A binder for this site on nucleoside 2-deoxyribosyltransferase from Flavobacteriaceae faces a mixed chemical problem. Leucine, isoleucine and aromatic side chains lie beside charged residues and a polar loop, and covering the greasy part risks stripping water from groups that then need new hydrogen-bond partners.

Target sequence: MILKGFKEKSNKKYINKCTKSRVLVSNNAVIKTIGVLVDSQQFSDLEWINQLAKSLKVNANNLKILSLFNNKKEGIALFGNTFSEKDLGWKGHLKSQTAKDFIAINFDLLINLYETDALALQLVTAATNAQFKVGIYNARQDINDLIIETKLVDKSIFKTELIKYLNILNKISNE

Starting nanobody: EVQLVESGGGLVQAGGSLRLSCVASGIKIRYRLLAWYRQPPGNERDWVATILRRLLQYADSVKGRFTVSRDNAKNTLYLQMNSLEPEDTATYYCWDAKGEIWGQGTLVTVSS

Co-folded model of the target and the binder:
Amino acid sequence: MILKGFKEKSNKKYINKCTKSRVLVSNNAVIKTIGVLVDSQQFSDLEWINQLAKSLKVNANNLKILSLFNNKKEGIALFGNTFSEKDLGWKGHLKSQTAKDFIAINFDLLINLYETDALALQLVTAATNAQFKVGIYNARQDINDLIIETKLVDKSIFKTELIKYLNILNKISNE
Amino acid sequence: EVQLVESGGGLVQAGGSLRLSCVASGIKIRYRLLAWYRQPPGNERDWVATILRRLLQYADSVKGRFTVSRDNAKNTLYLQMNSLEPEDTATYYCWDAKGEIWGQGTLVTVSS
């Protein structure tokens, strides 16, 4: 029998390690690649994500979405790339090749569109190789670079605020 | 109520150094996007530097000479200005992006 409490502790420890070892580059490049992390139980509007990437001047081919989807056997996945809480191993290991491929991408921007405290989403957020990480309402401060305190129901406000901050940081292409 | 108060401006000889402070109240600066701007006499306000957590950005005209930092315990943003030039003469403002709040400014005059 696997002890879930010790497994969770090992993954929380790994998250702290990722956070402590992270180095931010002071010279910021314009955003060309975007990762988006969602909880499929909270967010299903793929077209909105596509339009957000367009607003940031990012080609659709450079947008990747990973979705937490725990009801794989009993539901329909709304996004192509999914993983579940059952894919968590020990010490930050992920059993899902889809999740492993996602976290290995060197995104310019990772957008964490989830309000839940799900450890799987926090682990992927912390482990993902991204230059800049943005969270929303209820996001964990130490695994994000910027938190825009908007709920998912207010996604239009989130978009407006995100564009404002990225412009201030000179991360949006003029071209 | 959010307030930003700059201090540390003054008259300095070219080649000299000066450290500006921006004390914040009504917010905690640890996770805020904060910036320094300056307004030269008779000109528009120009961006100088930005800080967000560990992310630092500088205008090309000040890179290598100016350093932005903060002290979270004192809730204070700093701008260390070295190798000052007469072109650095301006009123310096700190700015909080979330609140869109400006400080009152502190004047820096660099004499040749």
């Amino acid at each position: 029998m696997i002890l879930k409490g010790f497994k969770e502790k090992s993954n929380k420890k790994y998250i702290n390690k990722c956070t402590k070892s992270r180095v931010l580059v002071s010279n910021n490049a314009v955003i060309k690649t975007i990762g988006v992390l969602v909880d499929s139980q909270q967010f299903s509007d793929l077209e909105w994500i596509n339009q957000l990437a367009k607003s940031l001047k990012v080609n659709a081919n450079n947008l990747k979405i990973l979705s937490l989807f725990n009801n794989k056997k009993e539901g329909i996945a709304l996004f192509g790339n999914t993983f579940s809480e059952k894919d968590l191993g020990w010490k930050g290991h992920l059993k899902s090749q889809t999740a492993k491929d996602f976290i290995a991408i060197n995104f310019d921007l990772l957008i964490n569109l989830y309000e839940t405290d799900a450890l799987a989403l926090q682990l992927v957020t912390a482990a993902t190789n991204a230059q800049f990480k943005v969270g929303i309402y209820n996001a964990r401060q130490d695994i994000n670079d910027l938190i825009i305190e908007t709920k998912l129901v207010d996604k239009s406000i989130f978009k407006t605020e995100l564009i404002k901050y990225l412009n201030i940081l000179n991360k949006i292409s003029n071209e | 109520e959010v307030q930003l108060v700059e201090s540390g401006g003054g008259l300095v000889q070219a080649g000299g150094s000066l450290r500006l402070s921006c004390v914040a109240s009504g917010i905690k600066i640890r996770y805020r996007l904060l910036a320094w701007y300056r307004q030269p006499p008779g000109n528009e306000r120009d961006w100088v530097a930005t800080i967000l957590r560990r992310l630092l950005q500088y205008a090309d005209s000040v890179k290598g000479r100016f350093t932005v930092s903060r002290d979270n315990a004192k809730n204070t943003l700093y701008l260390q200005m070295n190798s000052l030039e007469p072109e650095d003469t301006a009123t310096y403002y700190c700015w909080d992006a979330k609140g869109e709040i400006w400080g009152q400014g502190t004047l820096v005059t660099v004499s040749s």

Binding has not been measured here, and every structure and outcome comes from a computational prediction. Residues are numbered sequentially along each chain, with no antibody numbering scheme.

How does Y31W/L55V/A97S compare with the starting nanobody?

Prediction: It underperforms in silico, so the start remains the working design. In CDR1, Trp31 adds a hydrogen bond to the target's Gln141. In CDR2, the shorter Val55 keeps target Phe132 but loses Leu169, and in CDR3, Ser97 loses the backbone hydrogen bond to target Lys164. The losses may outweigh the gain.

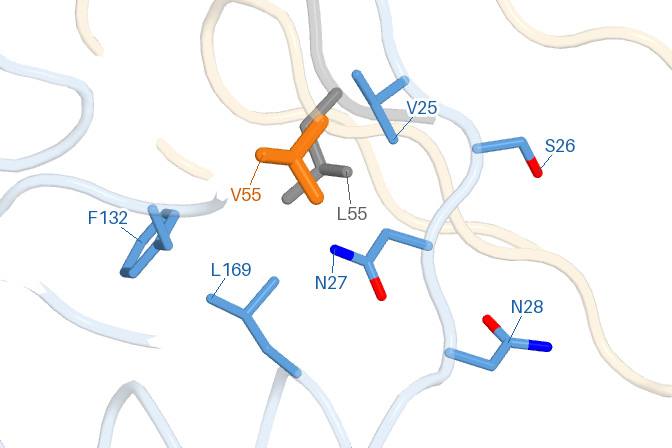
L55V is shown with the old side chain gray, the new one orange, and target residues including Phe132 and Leu169 blue. These views use one predicted model apiece and draw its polar contacts as dashes; some don't hold up in repeat predictions, and the text doesn't count them.

What does Y31G/R53L/L55V do?

Prediction: This candidate also underperforms in silico. Gly31 has no side chain to rest against target Gln141, and Val55 again loses target Leu169. Leu53 lies against target Asp145 but cannot replace arginine's hydrogen bonds to the backbone of Gln141 and Asn144. New bonds from the binder's Arg30 and Arg54 apparently do not compensate.

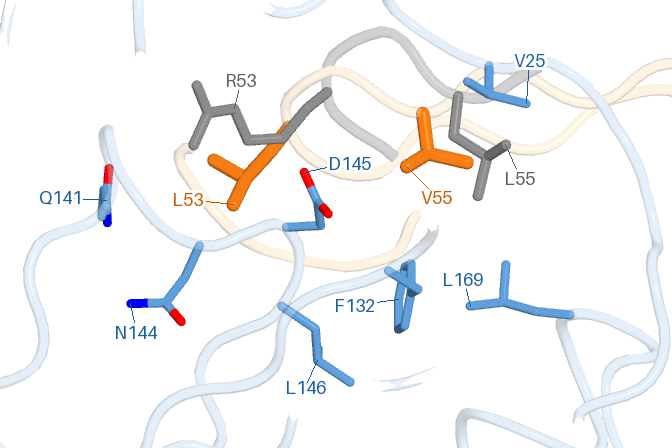
R53L and L55V are shown with target Phe132, Gln141, Asn144, Asp145 and Leu169.

How does R53Y fare alone?

Prediction: It outperforms the start in silico and becomes the working design. Tyr53 trades arginine's backbone hydrogen bonds for packing against target Gln141 and Asp142, while its neighbour Arg54 gains a bond to the backbone of target Thr19. A broad ring may suit this loop surface better than a flexible, charged chain.

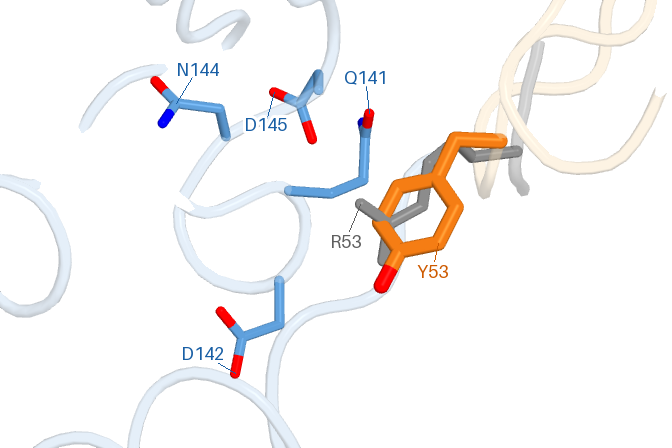
R53Y is shown beside target Gln141, Asp142, Asn144 and Asp145.

With Tyr53 in place, what follows from R54S/L55Y/K98G?

Prediction: The candidate underperforms in silico. Ser54 gives up arginine's salt bridge to target Asp145 and its bonds to the target backbone. Position 98 makes little contact either way, but the binder's nearby Ala97 and Glu100 both lose their links to target Lys164. Tyr55 gains hydrogen bonds to target Ser26 and Lys171, seemingly too little in return.

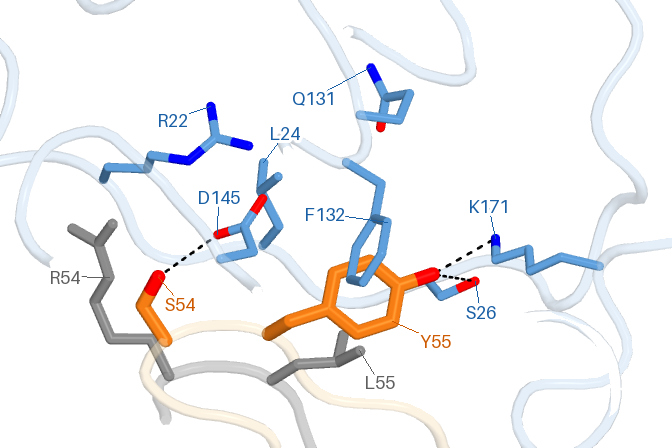
L55Y and R54S appear with target Ser26, Phe132, Asp145 and Lys171.

What is the effect of Y53K/Q57S/E100D?

Prediction: In silico, it underperforms the working design. Lys53 bonds to the target loop's backbone much as arginine does. Ser57 bonds to target Asn28 but loses glutamine's bonds to the backbone of Asn27 and Leu169. Asp100 keeps its charge yet loses the salt bridge to target Lys164, suggesting that glutamate's extra length matters.

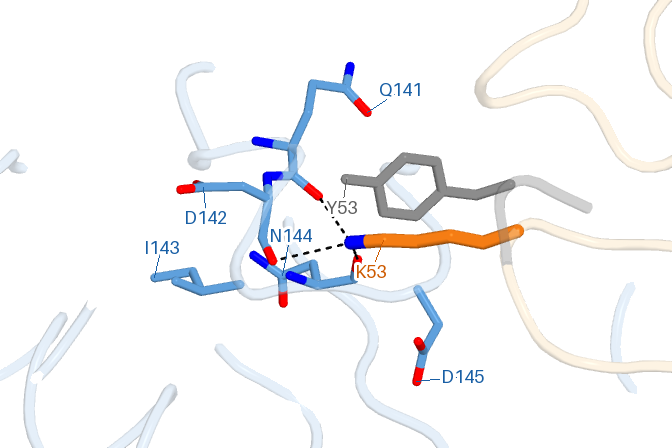
Y53K is shown against the target stretch from Gln141 to Asp145.

Where does Y31K/Q57L/Y58F stand?

Prediction: It underperforms in silico. Lys31 gains a salt bridge to target Glu149, but the Leu57 side chain cannot hydrogen-bond to the target backbone, and Phe58 loses a faint contact with target Asn27. The binder's Leu55 also leaves target Leu169, as in the previous candidate, so Gln57 may help hold this part of CDR2 in place.

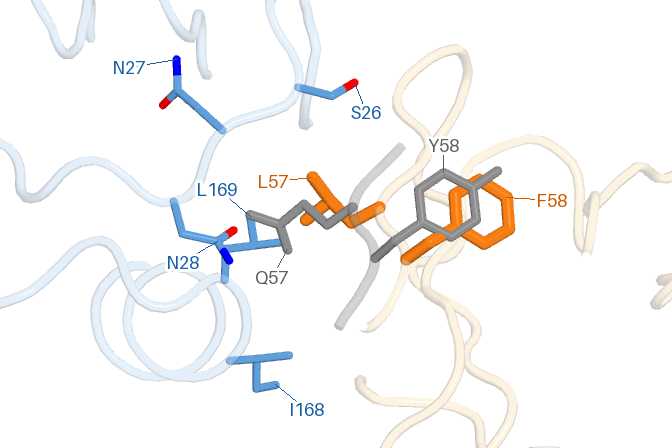
Q57L and Y58F appear near target Ser26, Asn27 and Leu169.

What happens with K28T/Y31V/G99L?

Prediction: This candidate outperforms in silico, and all three changes join Tyr53 in the working design. Val31 touches target Gln141 just as tyrosine does, while binder positions 28 and 99 make no lasting contact before or after. The contacts do not explain the gain, and no single change can take the credit.

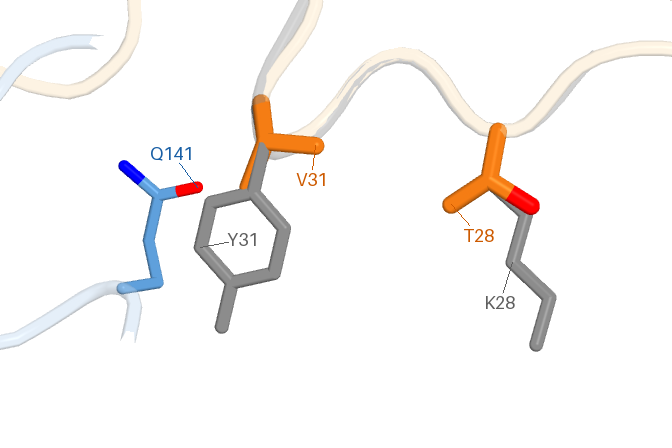
Y31V and K28T are shown with target Gln141.

How does the design respond to L52N/Y53E/E100F?

Prediction: It underperforms by a wide margin in silico. The binder cannot be placed reliably, so only the old contacts offer clues. Asn52 puts a polar amide where leucine meets target Phe132 and Leu146, Glu53 brings negative charge toward an aspartate-bearing loop, and Phe100 cannot form the salt bridge to target Lys164. Any of these could contribute.

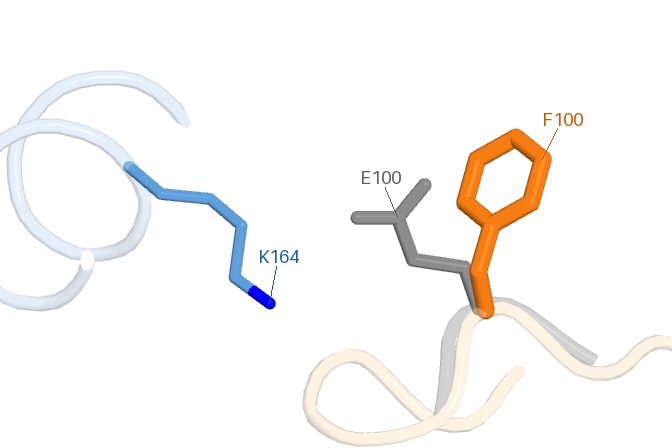
E100F is shown near target Lys164, with the variant laid onto the earlier design's pose.

What comes of Y53F/L55M/L56V?

Prediction: These changes underperform in silico. Phe53 still meets target Gln141, but Met55 lies against target Phe132 instead of Asn27 and Leu169. The backbone bond from binder position 56 moves from target Asn27 to Ser26, and Arg54 and Gln57 lose their respective bonds to target Thr19 and Asn27. Even conservative changes seem able to unsettle CDR2.

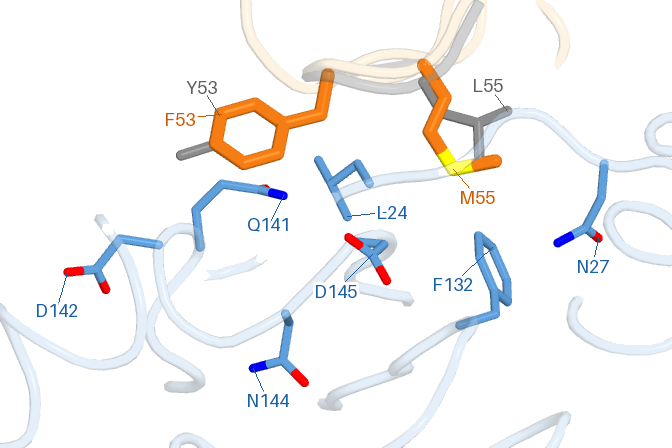
Y53F and L55M appear with target Asn27, Phe132 and Gln141.

How does V31Y/Y53R/L56I, which restores two starting residues, compare?

Prediction: It underperforms the working design in silico. Tyr31 keeps contact with target Gln141, and Arg53 recovers its bonds to the target loop. However, the binder's Arg54 loses its links to target Thr19 and Asp145, and the backbone of Ile56 switches to target Ser26. Valine shows the same switch, hinting that branching near the backbone at position 56 alters the fit.

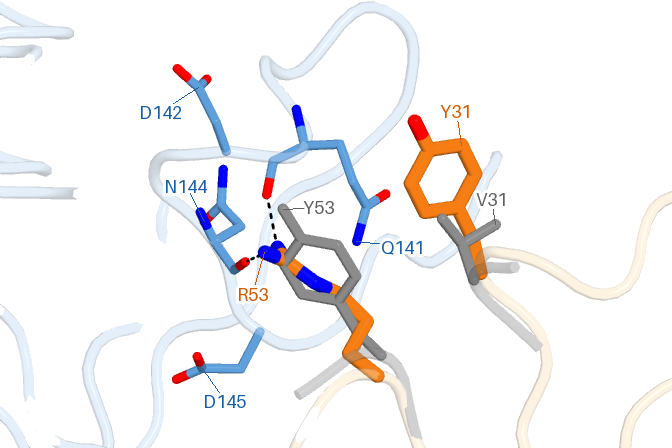
Y53R and V31Y are shown beside target Gln141, Asp142, Asn144 and Asp145.

What is expected of V31S/Y53L/Q57V?

Prediction: The candidate underperforms heavily in silico, with no dependable binding arrangement. Val57 lacks the amide that bonds to the backbone of target Asn27 and Leu169, while Ser31 and Leu53 replace residues resting against target Gln141. Disturbing both regions together may be more than the interface tolerates.

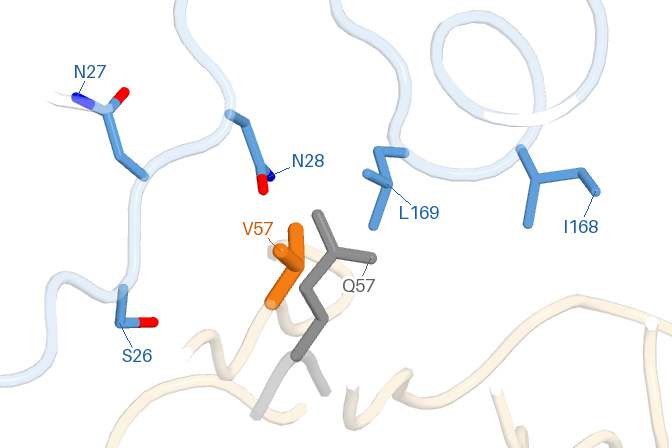
Q57V is shown with target Ser26, Asn27, Asn28, Ile168 and Leu169.

What does T50Y/L52S/R54P do?

Prediction: It outperforms in silico and becomes the working design, in a shifted pose. Tyr50 reaches target Ile168, where threonine only grazes Leu169. Ser52 keeps target Phe132 and exchanges Leu146 for Leu169. Pro54 lies against target Leu24, Phe132 and Asp145, giving up arginine's salt bridge but also its closeness to the like-charged target Arg22.

Elsewhere on the binder, Tyr53 leaves target Gln141 and Trp95 leaves target Ile168, while CDR1 engages: Thr28 meets target Gln141 and Arg30 bonds to the backbone of target Asp142. The benefit may come from this whole rearrangement and cannot be assigned to one change.

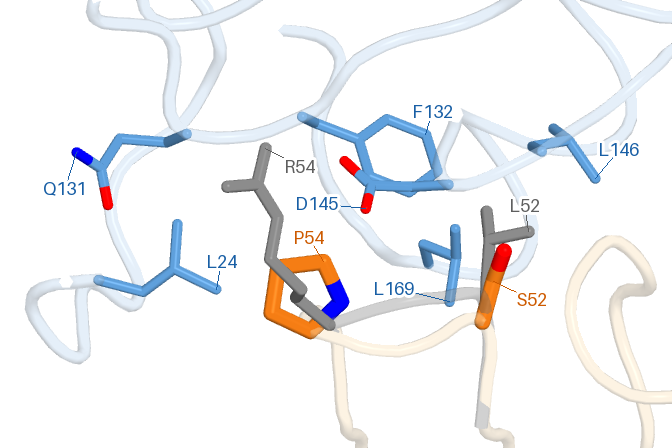
R54P and L52S appear with target Leu24, Phe132, Asp145 and Leu169, with the old binder laid onto the new pose.

In this pose, how does V31Y fare alone?

Prediction: It underperforms sharply in silico, and no trustworthy complex emerges. In the working design, Val31 now nestles against target Gln141, Leu146 and Ile147, and its backbone hydrogen-bonds to that of Ile147. Valine suits such strand-like pairing, whereas tyrosine, which the starting pose accommodates, is probably too bulky here.

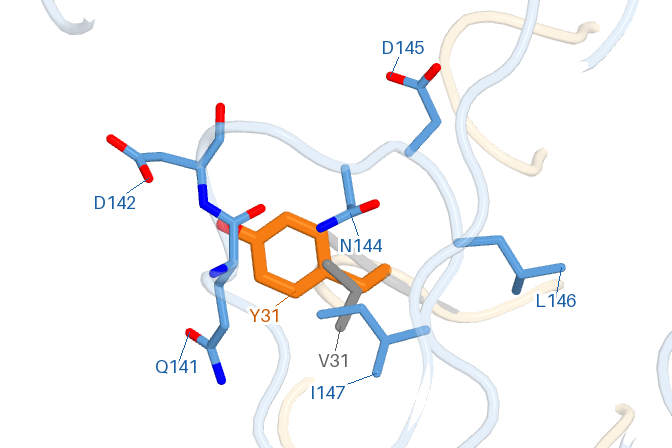
V31Y is shown among target Gln141, Leu146 and Ile147.

What results from V31L/L33P/L55P?

Prediction: This candidate greatly underperforms in silico, and its placement is uncertain. Leu31 reshapes the side chain beside the target strand. The prolines replace leucines that cover target Tyr165, Ile168 and Leu169 from position 33, and Phe132, Leu169 and Lys171 from position 55. Proline's short reach and constrained backbone could spoil both patches.

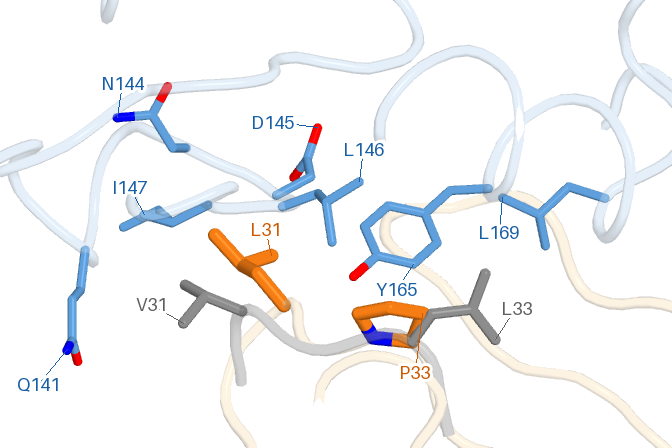
V31L and L33P appear with target Leu146, Ile147, Tyr165 and Leu169, with the variant laid onto the earlier design's pose.

Where does V31Q/L33M/S52L stand?

Prediction: In silico, it underperforms by a large margin. Met33 keeps leucine's partners, and Leu52 adds contact with target Leu146 and Tyr165. Gln31, however, loses the backbone pairing with target Ile147 and bonds to the backbone of Gln141 and Asn144. The binder also loses the links from Thr28 to target Gln141, Arg30 to target Asp142 and Ala97 to target Lys164. Extra hydrophobic contact apparently cannot offset these losses.

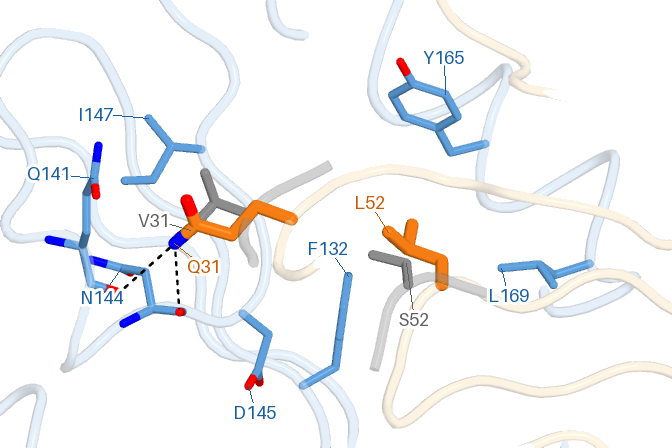
V31Q and S52L are shown with target Phe132, Gln141, Asn144, Ile147 and Tyr165.

What is the effect of T28R/R30H/L33A?

Prediction: It underperforms severely in silico and yields no reliable pose. His30 probably cannot reproduce arginine's bonds to the backbone of target Gln141, Asp142 and Asn144. Ala33 offers little to cover the target helix, and Arg28 adds bulk where threonine meets target Gln141. Their separate effects are unknown.

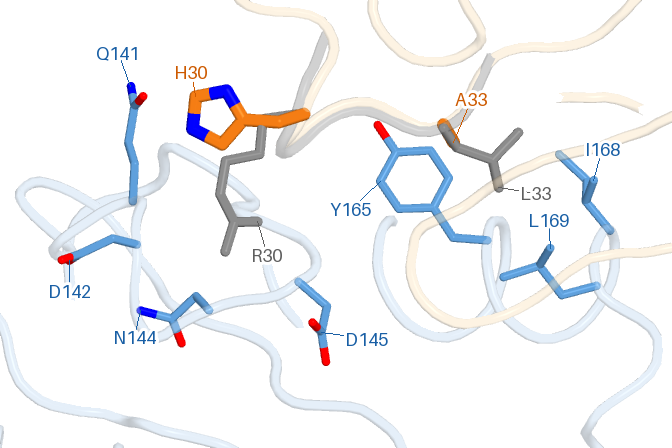
R30H and L33A appear with target Gln141, Asp142, Tyr165 and Ile168, with the variant laid onto the earlier design's pose.

The best design overall carries K28T/Y31V/T50Y/L52S/R53Y/R54P/G99L. It far outperforms the starting nanobody in silico, and its interface is predicted with confidence.

Final sequence: EVQLVESGGGLVQAGGSLRLSCVASGITIRVRLLAWYRQPPGNERDWVAYISYPLLQYADSVKGRFTVSRDNAKNTLYLQMNSLEPEDTATYYCWDAKLEIWGQGTLVTVSS

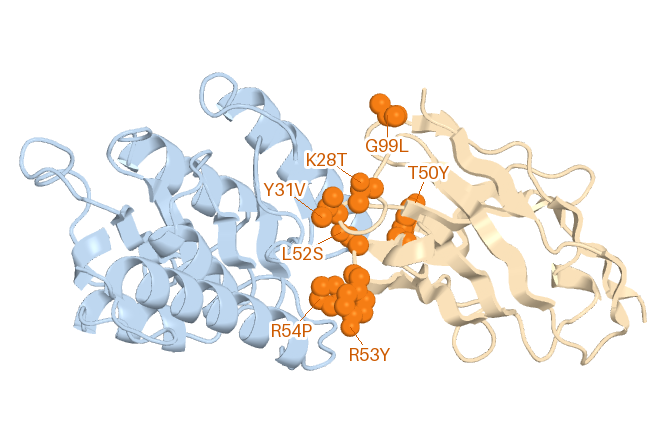
The whole final complex is shown with the target pale blue, the binder pale orange, and side chains that differ from the start as orange spheres.

The predictions favor a binder that covers the target's hydrophobic patch and hydrogen-bonds to the backbone around it. The cover comes from leucines at binder positions 33 and 55, an aromatic ring at 50 and compact residues at 52 and 54, spread over target Leu24, Phe132, Tyr165, Ile168 and Leu169. Tyrosine is preferred to arginine at 53, although that comparison comes from the earlier pose.

For the polar contacts, they favor a small branched residue at binder position 31, pairing its backbone with target Ile147, and a long hydrogen-bond donor, arginine, at 30 for the target loop. The binder's Gln57 supplies an amide for the backbone of target Leu169, while its Ala97 backbone and Glu100 carboxylate hold target Lys164.

The clearest thing to avoid is a bulky ring at position 31 in the final pose. Less certainly, because the changes come in groups, the predictions also disfavor proline or alanine at 33, proline or valine at 55, and replacing Arg30, Gln57 or Glu100 with side chains that lack their reach or polar groups.